Side-chain swaps in a minibinder against a DUF177 domain-containing protein

Target sequence: MLLKVQELVSRQQPLELQGTLDMTDMFRNSPEYSPLEPMKYDLVAEAADDRILVSGNLTCNVRMQCSRCLDIFDENVQLSFEEQFRIAKDGEAELNEDDEAVLVTEERIDLSPYLAQELVVQLPYAPLCSEDCKGLCPDCGINLNEQSCGCNTGKVDIRMAALQDWFKSQKE

Starting binder: QERREKRRRRKRYLRSFLKLLAEKLGLENEFTEIKIFRKLQMQIGFYINFLKDADEAENEEDVEKVMEEFADEIVAALQQ

All structures here are computed rather than measured, so read every effect on binding as a prediction.

The first candidate carries R38W and Q43P. Binder R38, in helix 2, forms a salt bridge with target D110 and rests on P113; loop residue Q43 has no steady contact. With both swaps, the predicted verdict for binding is improvement. W38 covers target S112, P113 and A116, P43 meets N29, and the backbones of binder I44 and G45 hydrogen-bond to target S30. A broad ring may suit these small side chains, and proline may steady the loop. This becomes the current lead.

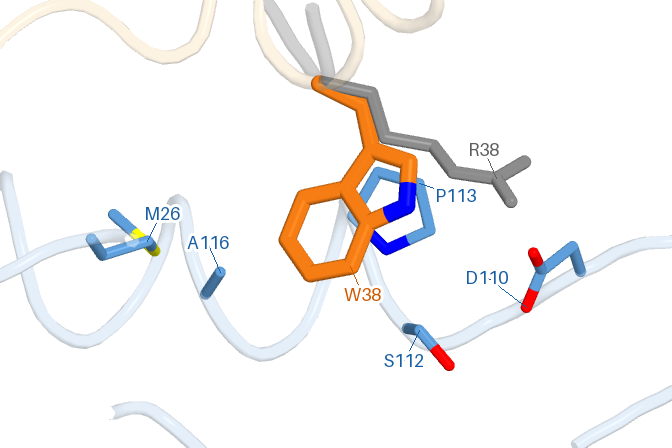
R38W beside target D110, S112, P113 and A116, with the old side chain gray, the new one orange and target residues blue. The close-ups each come from a single predicted structure, whose polar contacts are dashed; the text follows the consensus of the predictions, so the two can differ.

Next come F37L, Q41L and K52A. Binder F37 lies against target M26, A116, Q117 and V120, Q41 grazes D25 and M26, and K52 leans on Y125. The predicted consequence for complex formation is a loss. L37 no longer reaches target A116, L41 only brushes D25, and A52 still meets Y125. Leucine may fill the mostly nonpolar patch less well than phenylalanine, though the other swaps could contribute.

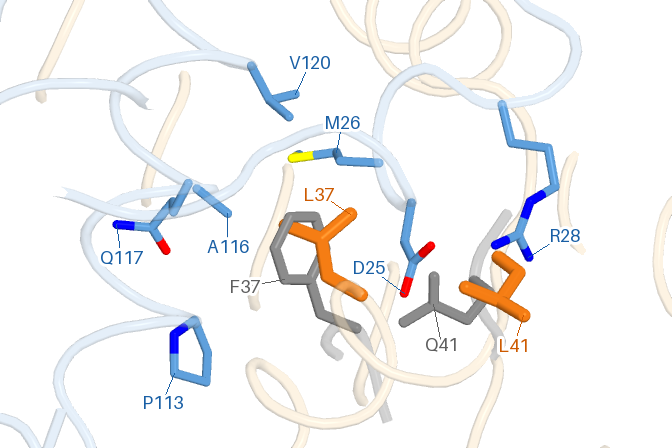
F37L and Q41L near target D25, M26, A116 and V120.

R10K and I34E follow. Binder R10, in helix 1, touches and hydrogen-bonds to both target V121 and Y125; I34 contacts P113, Y114 and Q117. The variant's modelled affinity seems about the same as the current lead's. K10 loses the bond to the target's V121 backbone but keeps the rest, and E34 stays on P113 and Y114. Those retained contacts may suffice. The lead is unchanged.

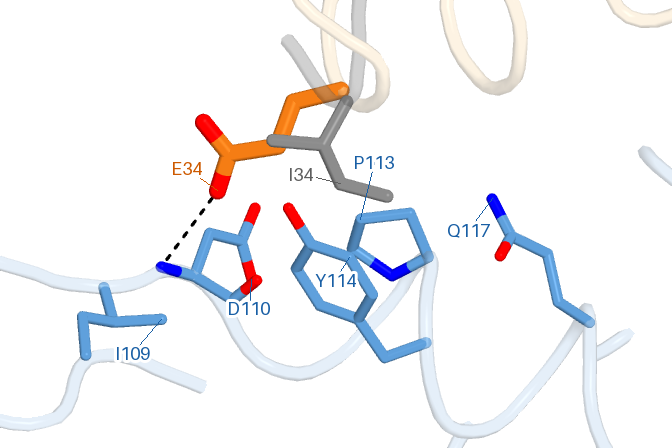
I34E beside target P113, Y114 and Q117.

Another candidate pairs I34A with L51F. Binder I34 sits on target P113, Y114 and Q117, while L51, in helix 3, touches V121 and hydrogen-bonds through its backbone to Y125. Introducing the pair is expected to raise binding. A34 keeps target P113 and Y114, F51 spans V120 and V121, and binder F37 regains contact with target P113. Less bulk at 34 may let helix 2 settle, or the new ring may cover the valines better. Both swaps enter the current lead.

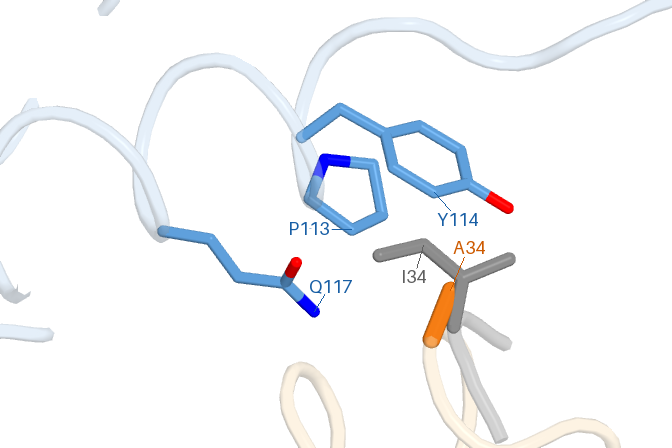
I34A beside target P113, Y114 and Q117.

L40K and Q80L change the binder's helix 2 and C-terminus, at positions without steady target contact. Versus the current lead, this is predicted to be a much weaker binder. The model cannot place it reliably on the target, so contacts offer no explanation. L40 might support the binder's own fold.

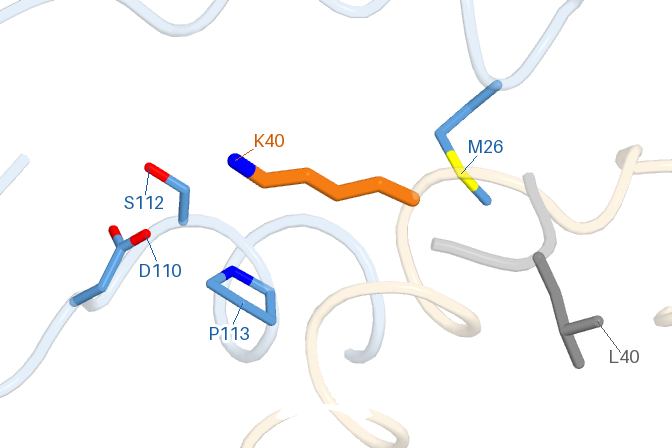
L40K laid onto the earlier pose, near target M26, D110, S112 and P113.

In the F37Y and E73F candidate, the replaced binder residues are F37, which touches target M26, P113, A116 and Q117, and E73, in helix 4 with no lasting contact. Prediction places it far below the current lead. Y37 retains only target Q117, and F73 finds no partner. The added hydroxyl probably fits poorly in a largely nonpolar site, although an effect of E73F cannot be excluded.

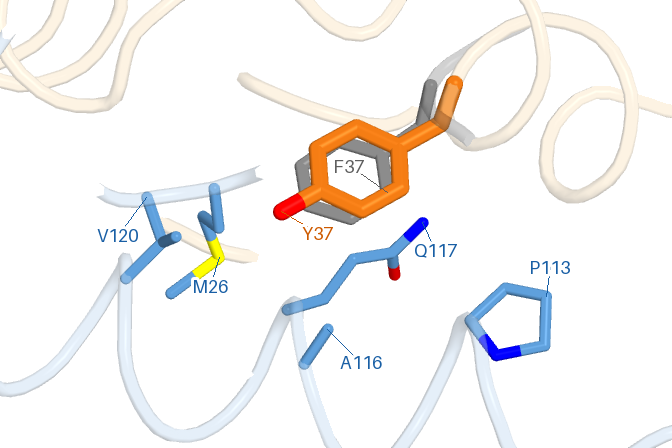
F37Y among target M26, P113, A116, Q117 and V120.

K11L, F31Y and I48L arrive together. Binder K11 forms salt bridges with target E83 and E118, hydrogen-bonds to the E82 backbone and touches V121. Binder F31 has no steady contact, and I48 rests on target Y33 and Y125. If these swaps are made, the computed verdict is improved binding. L11 keeps only target V121, but binder R7 picks up the E82 backbone bond. L48 adds target L123, while Y31 stays uninvolved. Better nonpolar fit may outweigh the lost salt bridges, though no swap is isolated. All three join the current lead.

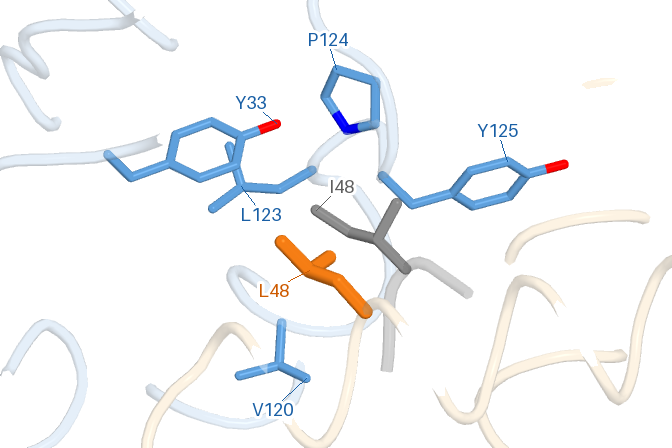
I48L among target Y33, L123 and Y125.

R7A and I44A shorten two binder side chains. R7 forms a salt bridge with target E118, bonds to the E82 backbone and touches Q122. I44, in helix 3, contacts target F27, V120 and L123 and shares a backbone hydrogen bond with M26. The expected effect on complex formation is a loss. A7 keeps only target Q122; A44 keeps M26 and F27 and bonds to S30, but leaves V120 and L123. Losing either the charge pair or the hydrophobic filling could explain it.

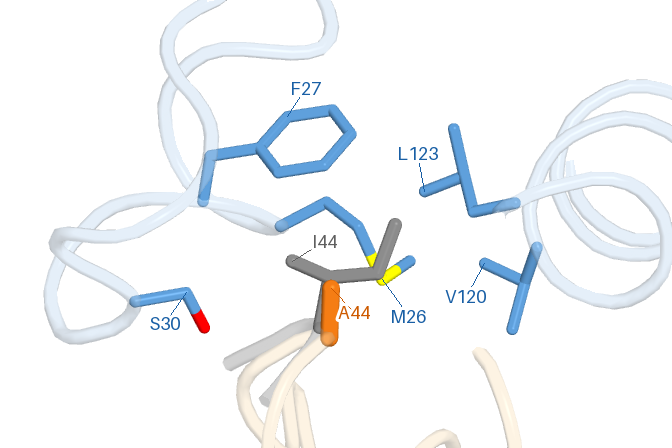
I44A among target M26, F27, S30, V120 and L123.

The next swaps are R10F, L40S and L48W. Binder R10 bonds to the target's V121 backbone and touches V121 and Y125, L40 skims R28, and L48 nestles among Y33, L123 and Y125. Modelled affinity appears far lower than the current lead's. The pose shifts, leaving F10 with only target V121, W48 with only Y125, and S40 with no steady partner. Tryptophan may be too large for its site, but phenylalanine also cannot supply arginine's hydrogen bond.

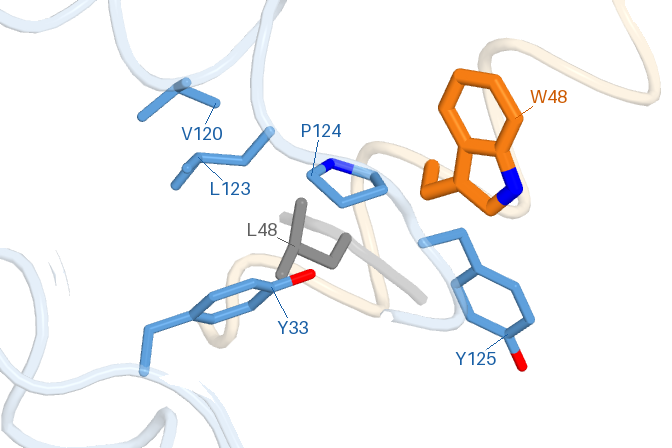
L48W beside target Y33, L123 and Y125.

P43A is combined with L48M. Binder P43 rests on target R28, and L48 on Y33, L123 and Y125. Introducing them is predicted to leave binding essentially intact. A43 only brushes target M26 and R28, while M48 keeps leucine's partners and adds V120. Flexible, nonpolar methionine appears a fair substitute, but the lead stays as it is.

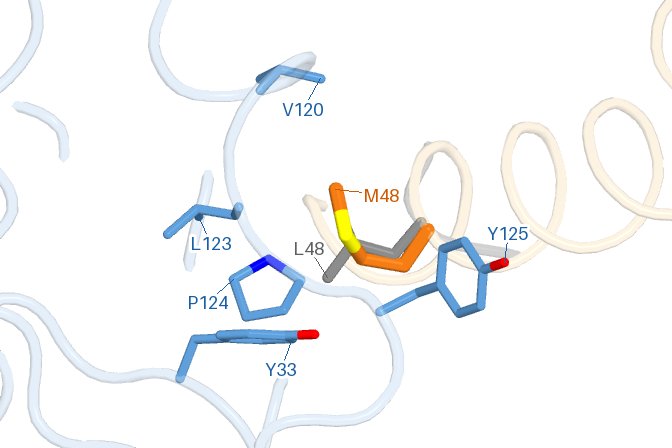
L48M among target Y33, V120, L123 and Y125.

L18R, M42I and K52H make up the following candidate. Binder L18 lightly contacts target Q117, M42 grazes M26 and R28, and K52 lies on Y125. By prediction it is a far weaker binder than the current lead. R18 hydrogen-bonds to target Q117, I42 loses contact, and H52 stays on Y125. Elsewhere, binder R7, R10 and R15 lose contacts with target E82, Y125 and E83, respectively. Helix 1 may be disturbed, but the responsible swap is unclear.

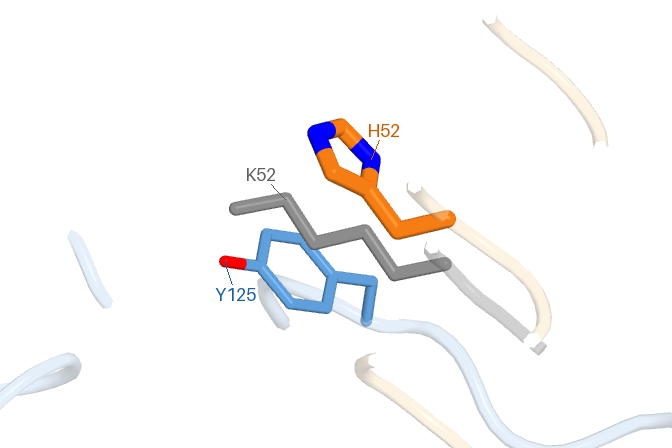
K52H beside target Y125.

R7E and A34L are tried together. Binder R7 engages target E82, E118 and Q122, and A34 sits against P113 and Y114. The computed ranking puts the pair far below the current lead. No dependable binding arrangement emerges. Glutamate would face the like charge of target E118, making repulsion plausible. Leucine could contribute, although isoleucine and glutamate both fit at binder position 34 earlier.

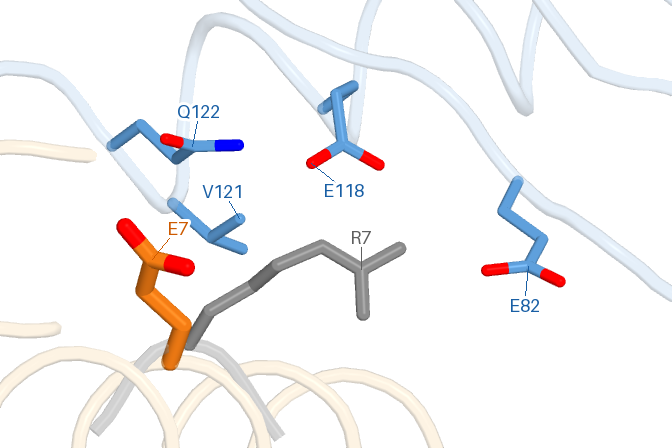
R7E laid onto the earlier pose, near target E82, E118 and Q122.

E30A and N49E alter a binder loop and helix 3, where neither original residue holds a target contact. With these swaps, the predicted verdict is little or no change. A30 remains uninvolved and E49 just grazes target Y125, so both positions seem peripheral. Neither swap is kept.

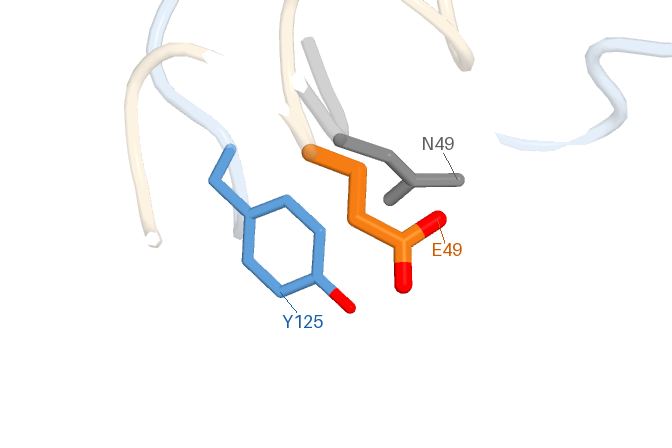
N49E beside target Y125.

F37L returns, now with W38F. Binder F37 touches target M26, P113, A116 and Q117, and W38 touches L21, S112, P113 and A116. The modelled consequence for complex formation is a large loss. L37 gives up target P113, F38 trades L21 for M26, and binder K35 loses its salt bridge to target E106. Shrinking both neighbors probably leaves this surface poorly covered.

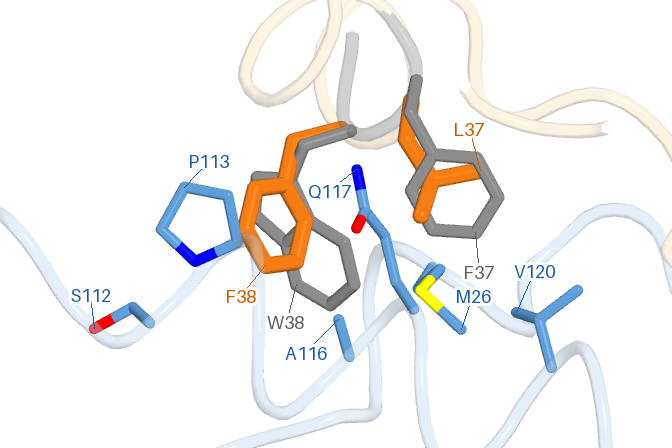
W38F and F37L with the old binder laid onto the new pose, near target M26, S112, P113 and A116.

I36L accompanies Q41D. Binder I36 has no steady contact, while Q41 touches target D25 and hydrogen-bonds through its backbone to R28. Predicted affinity seems level with the current lead's. L36 finds no partner. D41 keeps the backbone bond and adds a salt bridge to target R28, but sits near the negative D25, so attraction and repulsion may cancel. The lead stands.

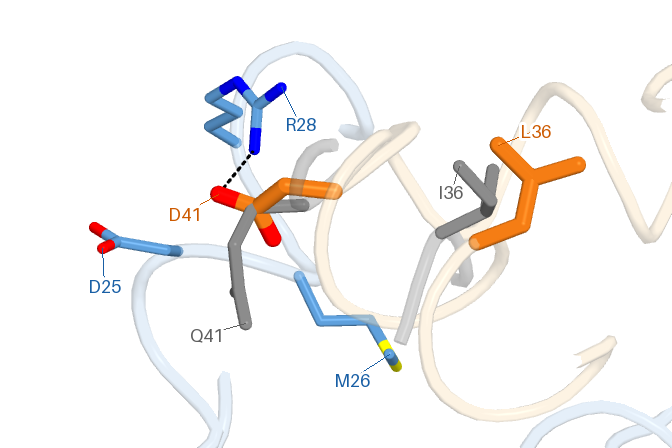
Q41D and I36L with target D25, M26 and R28.

L11K, Q41G and K52H come next. Binder L11 rests on target V121, Q41 engages D25 and R28, and K52 touches Y125. Introducing the three is expected to lower binding. K11 recovers the salt bridges to target E83 and E118, but binder R7 loses its bond to the target's E82 backbone. G41 loses contact, and H52 keeps target Y125. Lysine may compete with R7 for the acidic patch, or glycine may loosen the loop.

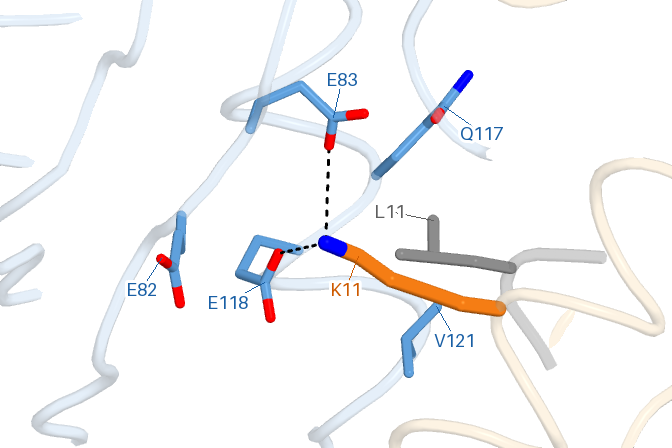
L11K near target E82, E83, E118 and V121.

Another candidate holds R8L, L48Q and F51Y. Binder R8 skims target E100, L48 contacts Y33, L123 and Y125, and F51 covers V120 and V121. Against the current lead, it is predicted to bind far more weakly. L8 loses contact, and Y51 keeps both valines. Q48 still touches target Y125 and hydrogen-bonds to Y33 and the L123 and P124 backbones. Those bonds may not repay the cost of burying a polar group, though the other swaps could share the blame.

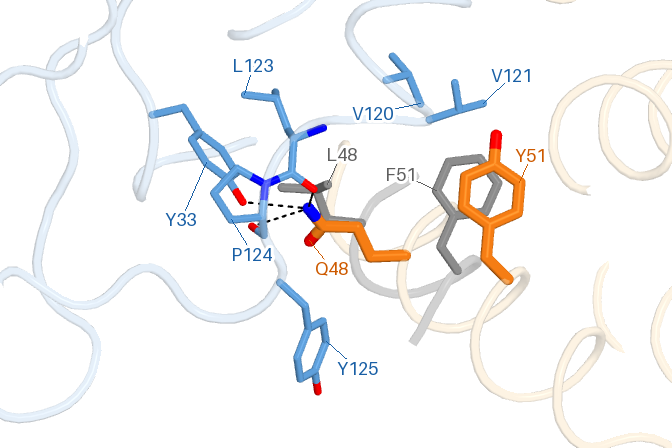
L48Q and F51Y among target Y33, V120, V121, L123, P124 and Y125.

P43A is paired with F51A. Binder P43 touches target R28, and F51 lies over V120 and V121. Prediction places the variant about level with the current lead. A43 has no steady contact and A51 meets target Y125, while binder L14 takes up V120 and V121. That compensation may explain why the ring is dispensable here. The swaps are not carried forward.

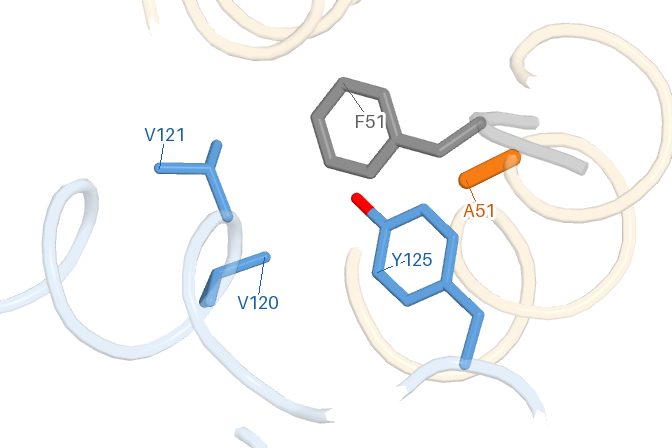
F51A beside target V120, V121 and Y125.

The best design overall carries K11L, F31Y, I34A, R38W, Q43P, I48L and L51F. It is predicted to bind far better than the start, with a confidently modelled interface.

Final binder: QERREKRRRRLRYLRSFLKLLAEKLGLENEYTEAKIFWKLQMPIGFYLNFFKDADEAENEEDVEKVMEEFADEIVAALQQ

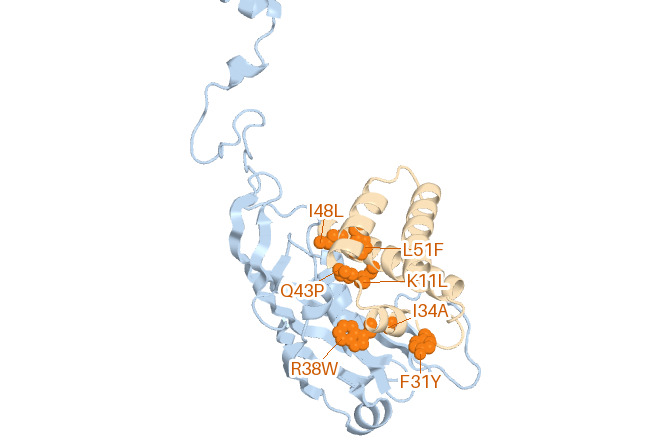
The whole final complex, with the target pale blue, the binder pale orange and side chains that differ from the start as orange spheres.

The predictions favor nonpolar coverage of this target with charged contacts alongside, although every swap was tested in company. In binder helix 2, they favor F37 and W38 over target L21, M26 and the S112 to Q117 stretch, with alanine sufficient at 34. In helix 3, they favor I44 against target F27, V120 and L123, and a medium-sized nonpolar residue, leucine or methionine, at 48 against Y33, L123 and Y125. In helix 1, they favor R7 facing target E118 and the E82 backbone, arginine or lysine at 10, and leucine at 11 against V121. Binder positions 30, 36, 43, 49 and 51 tolerate at least some change.

The predictions argue against a smaller or hydroxyl-bearing side chain at binder position 37, a very bulky or polar one at 48, and removing or reversing the charge at 7. Polar replacements for L40 also appear only in candidates predicted to be much weaker. Extra salt bridges and hydrogen bonds bring no reliable predicted gain, especially where they displace nonpolar contact.